# Mutating a nanobody against a Pseudorhizobium hydrolase

The target is a hydrolase from Pseudorhizobium, or possibly one domain of it: MIYFTSDTHFGDARVLRIDRRPFANMVEHDAALIKTWNDTIGPDDEVWHLGDVMSSRSTEDAELLLSRLNGRKHLVIGNNDPVPVTQAAAWASVQHYAEIRLGDQLLVLCHYAFRTWNQMSKKSVNLHGHSHGRLKPVPRQFDVGVDARQLRPVTLEELTQP

The starting binder is a 120-residue nanobody: QVQLQESGGGLVQPGGSLRLSCAASGSTSNIVVMGWYRQDPGKGRELVALIIGEKFKRYAGSVKGRFTISRDNAKNTVYLEMSSLKPEDTAVYYCNAESYGGYGRHSDFWGQGTQVTVSS

The site is mostly helical. One stretch of the target presents Val27, Glu28, Ala31, Ala32 and Lys35, another presents Asp61, Leu64, Leu65 and Arg68, and loops add Phe10, Phe23 and Met54. The nanobody meets it with all three binding loops: CDR1, CDR2 and CDR3.

Numbering runs sequentially along each chain, with no antibody scheme. All structures and outcomes here are computed from models of the interface, not measured. Each mutant is made from the best design so far and compared with it.

## K55R, Y100W and Y103F

Together, K55R, Y100W and Y103F are predicted to be helpful, and all are kept. In CDR3, Tyr103 only grazes the target's Asp61 and Leu64, whereas Phe103 settles against its Met54, Ser56 and Asp61. Losing the hydroxyl may make the ring easier to bury.

Trp100 keeps the tyrosine's contacts with the target's Ala31 and Ile34 but gives up Val27 and Asp30. In CDR2, Arg55 merely brushes the target, where the lysine had no steady contact. The mutations share the credit.

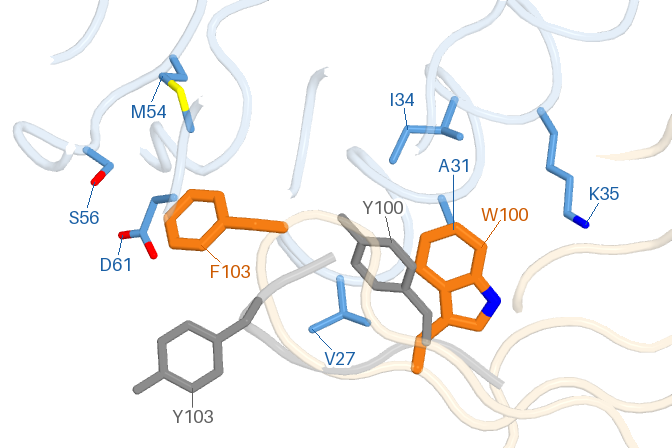
Y103F and Y100W near the target's Ala31, Ile34, Met54 and Asp61, with old side chains in gray, new ones in orange and target residues in blue. Throughout, dashed lines are the polar contacts of just the one model drawn; the description keeps to bonds found in a majority of the models.

## I52F, G53R and F56R

The CDR2 combination I52F, G53R and F56R brings a large predicted loss and is dropped. Ile52 normally rests on the target's Glu28, Ala31 and Ala32, and Phe56 on its Phe23 and Ala32. The mutant has no reliable pose, so its contacts are unknown. Added bulk and charge may suit this largely nonpolar patch poorly.

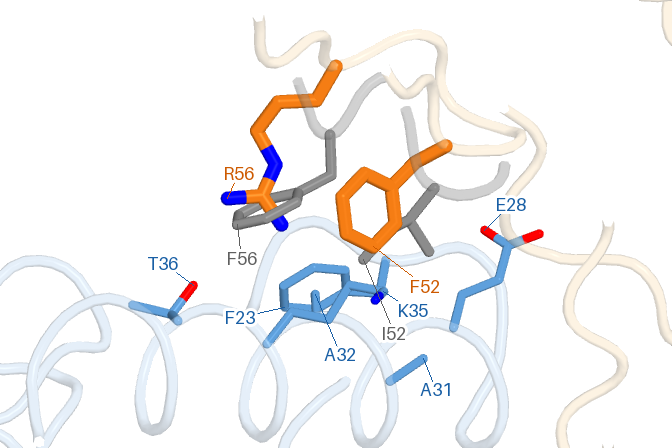
I52F and F56R beside the target's Phe23, Glu28, Ala31 and Ala32.

## V33Q and L50E

V33Q with L50E is predicted to be harmless but no improvement, so neither is kept. Gln33 in CDR1 lies against the target's Lys35, as the valine did. In CDR2, Glu50 turns the leucine's glancing contact with that lysine into a salt bridge, while Gly104 loses its backbone hydrogen bond to the target's Arg68. The new charge pair may only repay the cost of shedding water.

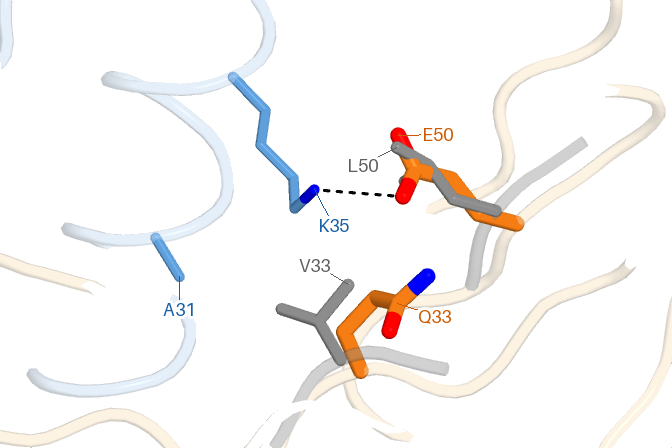
V33Q and L50E with the target's Ala31 and Lys35.

## I52L and F103S

I52L and F103S are expected to reduce affinity sharply and are discarded. No dependable pose emerges. Serine removes the ring that lay on the target's Met54, and leucine shifts the branch point of the side chain facing its Ala31 and Ala32. Either could be responsible.

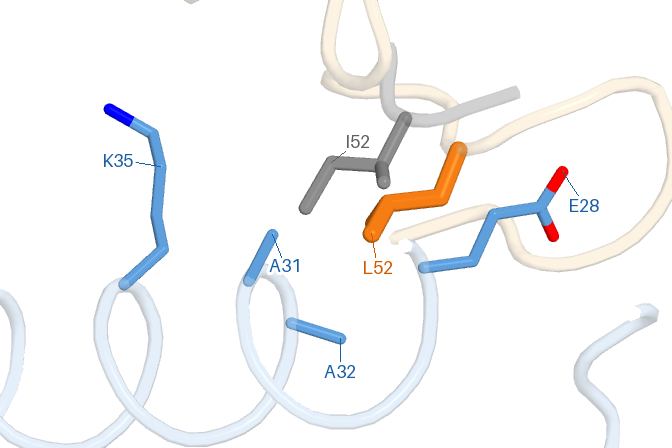
I52L near the target's Glu28, Ala31, Ala32 and Lys35.

## I52V and R58L

The pair I52V and R58L gives a predicted gain and joins the best design so far. Val52 is a carbon smaller than isoleucine yet still reaches the target's Glu28 and Ala32. Nearby in CDR2, Leu58 trades the arginine's hydrogen bond to the target's Thr36 for packing against its Lys35.

Lysine has a long hydrocarbon stem that can suit a leucine, and removing the arginine may also ease repulsion between positive charges. Elsewhere, Phe103 reaches the target's Phe10, though Gly104 loses its bond to Arg68.

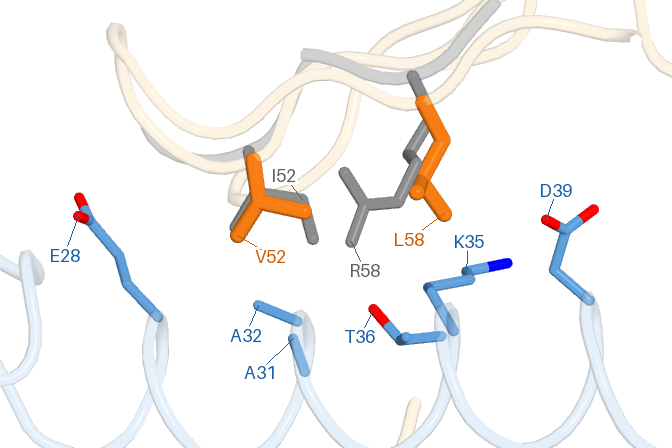
I52V and R58L among the target's Glu28, Ala32, Lys35 and Thr36.

## G101Y and G104L

Replacing two CDR3 glycines through G101Y and G104L is expected to enhance affinity, and both mutations carry forward. Gly104 only skims the target's Arg68, but Leu104 nestles against its Leu64 and Leu65 and makes a backbone hydrogen bond to the arginine.

Tyr101 finds no lasting contact, where the glycine grazed the target's Val27. The new packing among leucines is therefore the likelier explanation, although losing either glycine could also stiffen the loop.

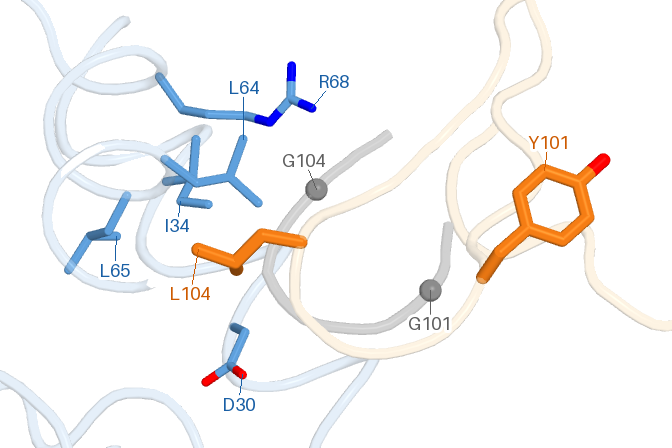
G104L and G101Y with the target's Ile34, Leu64, Leu65 and Arg68.

## R55E and W100P

R55E plus W100P is predicted to be harmful and is set aside. Trp100 now spans the target's Val27, Asp30 and Ala31, while proline reaches only Val27 and constrains the backbone. Glu55 loses what little contact the arginine had with the target's Pro22 and Phe23. The reduced coverage at position 100 seems the more probable cause.

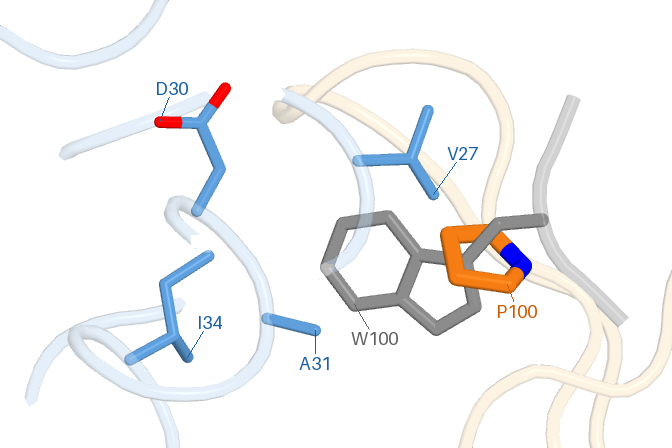
W100P against the target's Val27, Asp30, Ala31 and Ile34.

## W100F, F103L and L104I

W100F, F103L and L104I add up to a predicted loss, so none stays. Phe103 touches the target's Phe10, Gly11, Met54 and Asp61, but Leu103 leaves them all for Asp30. Ile104 exchanges the target's Leu65 for Asp61 and loses the backbone bond to Arg68, while Phe100 lets go of Asp30. All three side chains remain hydrophobic, which suggests that shape matters too.

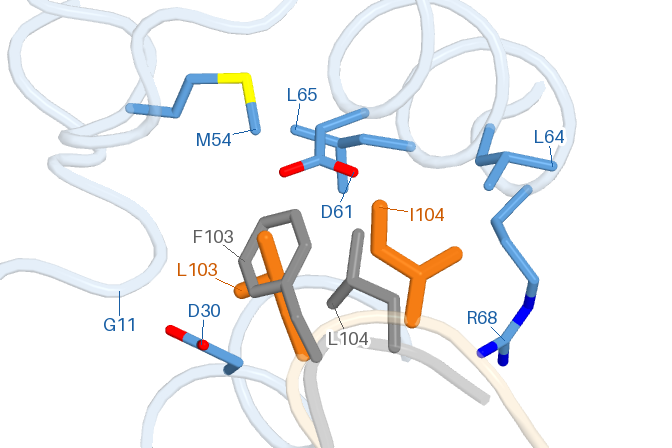
F103L and L104I near the target's Asp30, Met54, Asp61, Leu64 and Leu65.

## V52T, G53Y and L104N

With V52T, G53Y and L104N, expected affinity falls steeply, and the mutant is abandoned. Its placement is too uncertain to read contacts from. Threonine and asparagine bring polar groups to positions that packed against the target's alanines and leucines, and tyrosine may crowd the space beside its Glu28.

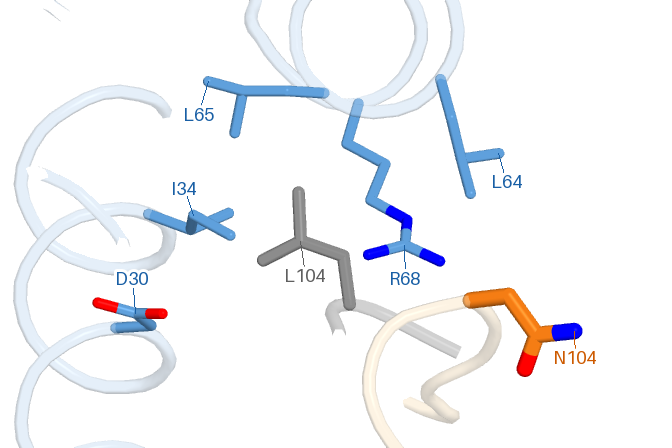
L104N with the target's Leu64, Leu65 and Arg68.

## F56I and F103G

F56I and F103G are predicted to be very harmful and go no further. The modelled complex has no trustworthy arrangement. The mutations remove one ring from the target's Phe23 and another from its Phe10 and Met54, so the nanobody may lose its hold in both places.

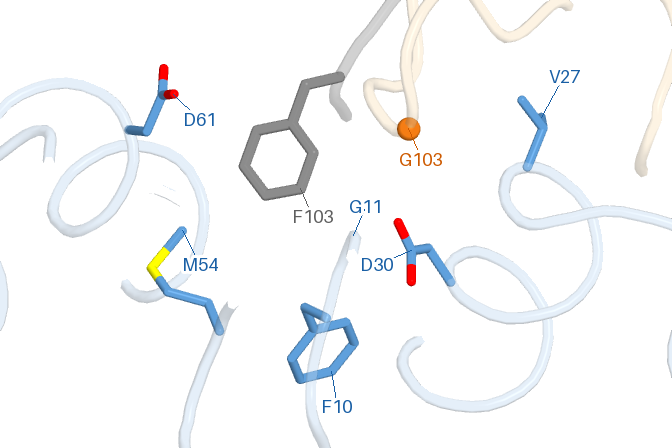
F103G, laid onto the earlier design's pose, near the target's Phe10, Gly11, Met54 and Asp61.

## L50F, V52Q and G53W

A large predicted loss follows L50F, V52Q and G53W, and none is retained. The nanobody adopts a different pose. Phe50 lies on the target's Arg20, where the leucine met Lys35. Gln52 hydrogen-bonds to the backbone of the target's His132, and Trp53 stretches along its Arg134 to Pro137. The enlarged CDR2 may no longer fit the original helix, and the new contacts apparently do not compensate.

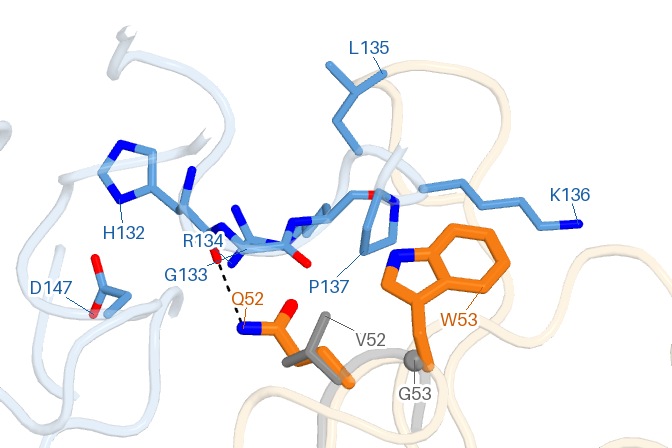
G53W and V52Q beside the target's His132 to Pro137, with the old binder laid onto the new pose.

## V52W, L58Y and L104W

V52W, L58Y and L104W are expected to reduce affinity greatly and are left behind. No convincing pose is found. The original side chains already reach the target's Ala32, Lys35 and Leu64, respectively, so large rings may simply lack room.

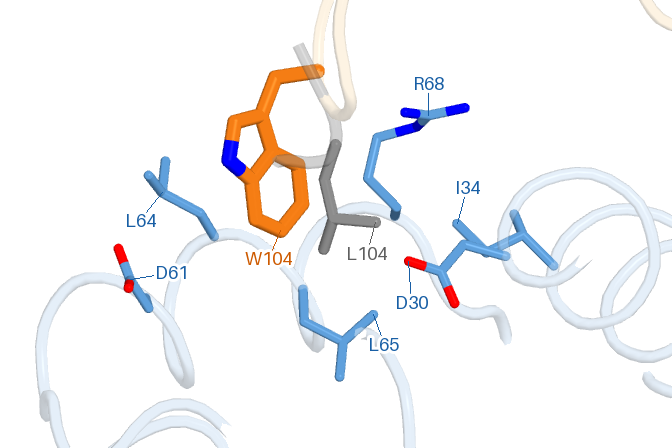
L104W near the target's Asp61, Leu64, Leu65 and Arg68.

## V52L and W100I

For V52L with W100I, the predicted loss is large, and the best design so far stands. Leu52 touches the same target residues as valine, so its contacts explain little. Ile100 keeps the target's Val27 but loses Asp30 and Ala31, and Leu104 loses its backbone bond to Arg68. A new salt bridge from the nanobody's Glu98 to that arginine does not rescue the mutant.

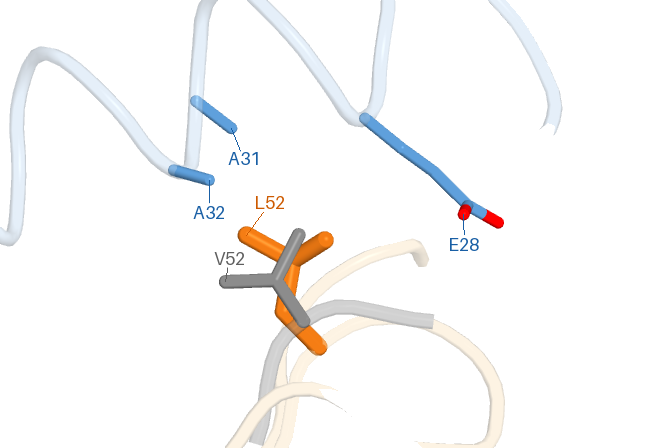
V52L facing the target's Glu28, Ala31 and Ala32.

## V32L and G53R

V32L and G53R are predicted to be harmful and are not adopted. Arg53 forms a salt bridge with the target's Glu28, which the glycine hardly reached. However, Leu32 in CDR1 keeps only the target's Val27, losing the valine's contact with Glu28, and Val52 comes off its Ala32. The larger side chains may disturb a close fit that is worth more than the charge pair.

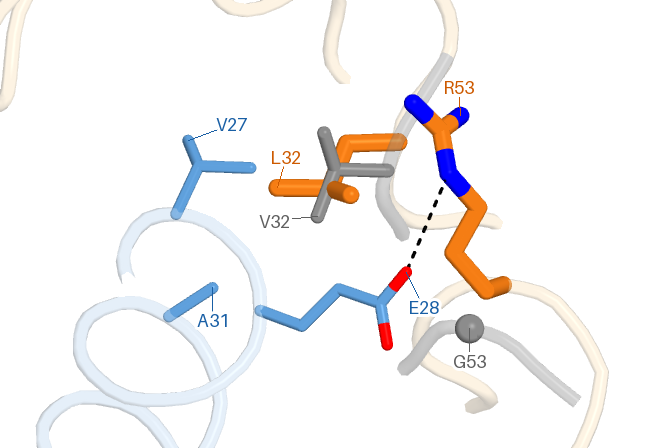
V32L and G53R with the target's Val27, Glu28 and Ala31.

## F56L and F103I

F56L with F103I is expected to reduce affinity, and both phenylalanines stay. Leu56 holds the target's Ala32 but no longer reaches Phe23. Ile103, like the leucine tried earlier, leaves the target's Phe10 and Met54 for Asp30. Extra packing appears elsewhere, yet it seems not to replace what the flat rings supply.

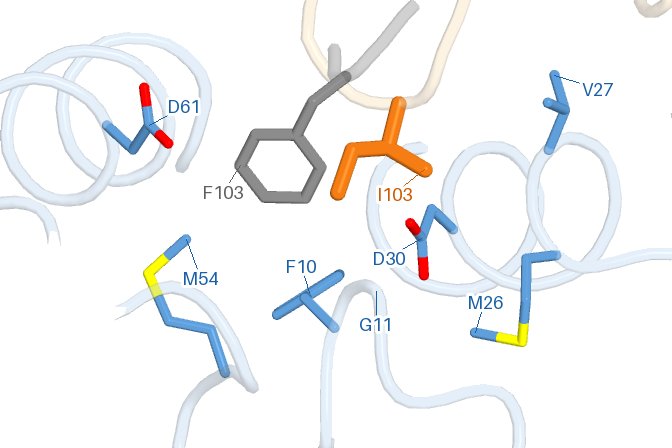
F103I near the target's Phe10, Gly11, Asp30, Met54 and Asp61.

## V52I and L104G

Restoring two starting residues with V52I and L104G gives a predicted loss, so neither is kept. Ile52 retains the valine's contacts and adds the target's Lys35. Gly104 preserves the backbone bond to the target's Arg68 but cannot pack against Leu64 and Leu65, and Phe103 slips off Phe10. This points to the value of the leucine side chain, though position 52 may contribute.

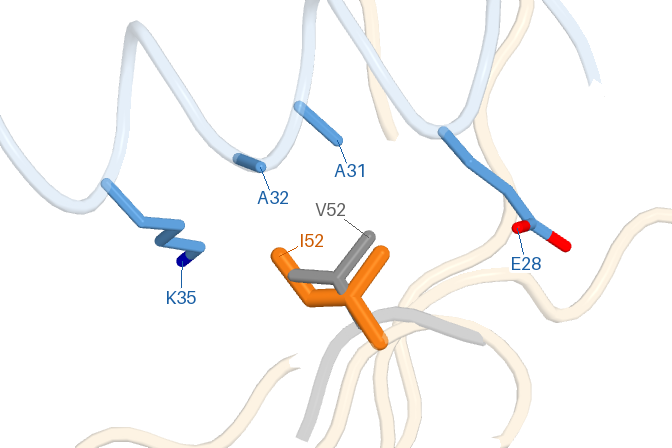
V52I beside the target's Glu28, Ala31, Ala32 and Lys35.

## The final design

The best design overall carries I52V, K55R, R58L, Y100W, G101Y, Y103F and G104L: QVQLQESGGGLVQPGGSLRLSCAASGSTSNIVVMGWYRQDPGKGRELVALIVGERFKLYAGSVKGRFTISRDNAKNTVYLEMSSLKPEDTAVYYCNAESWYGFLRHSDFWGQGTQVTVSS

It is predicted to bind far better than the starting nanobody, and its interface is modelled with confidence.

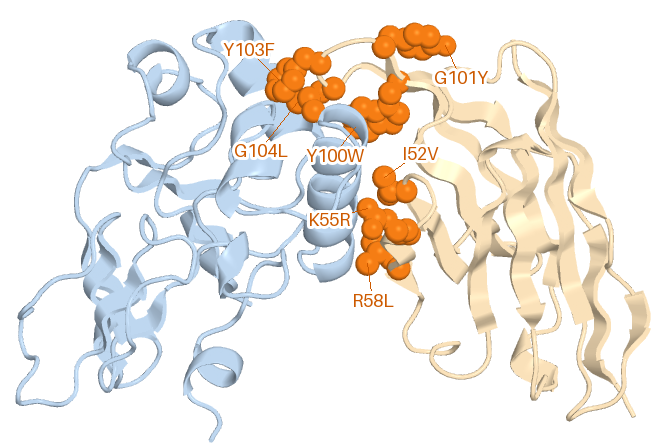
The final complex, with the target in pale blue, the nanobody in pale orange and side chains that differ from the start as orange spheres.

## What this target wants

The predictions favor closely fitted hydrophobic side chains, although the mutations always come in groups and individual roles are inferred. In CDR3, they favor a broad aromatic at 100 over the target's Val27 and Ala31, and phenylalanine at 103 against its Phe10 and Met54. Leucine at 104 covers the target's Leu64 and Leu65 while its backbone bonds to Arg68.

Near the target's Glu28 and Ala32, the preference is for compact residues: valine at 32 and 52, and glycine at 53. Phenylalanine at 56 reaches the target's Phe23. The nanobody's Val33, Leu50 and Leu58 surround the target's Lys35, which also pairs with the nanobody's Glu98. Positions 55 and 101 make little direct contact.

The predictions argue against bulk at 52 and 53, polar residues at 52 and 104, and giving up the rings at 56, 100 or 103. None of the mutants that adds a salt bridge comes out ahead, so preserving the packing looks like the better priority.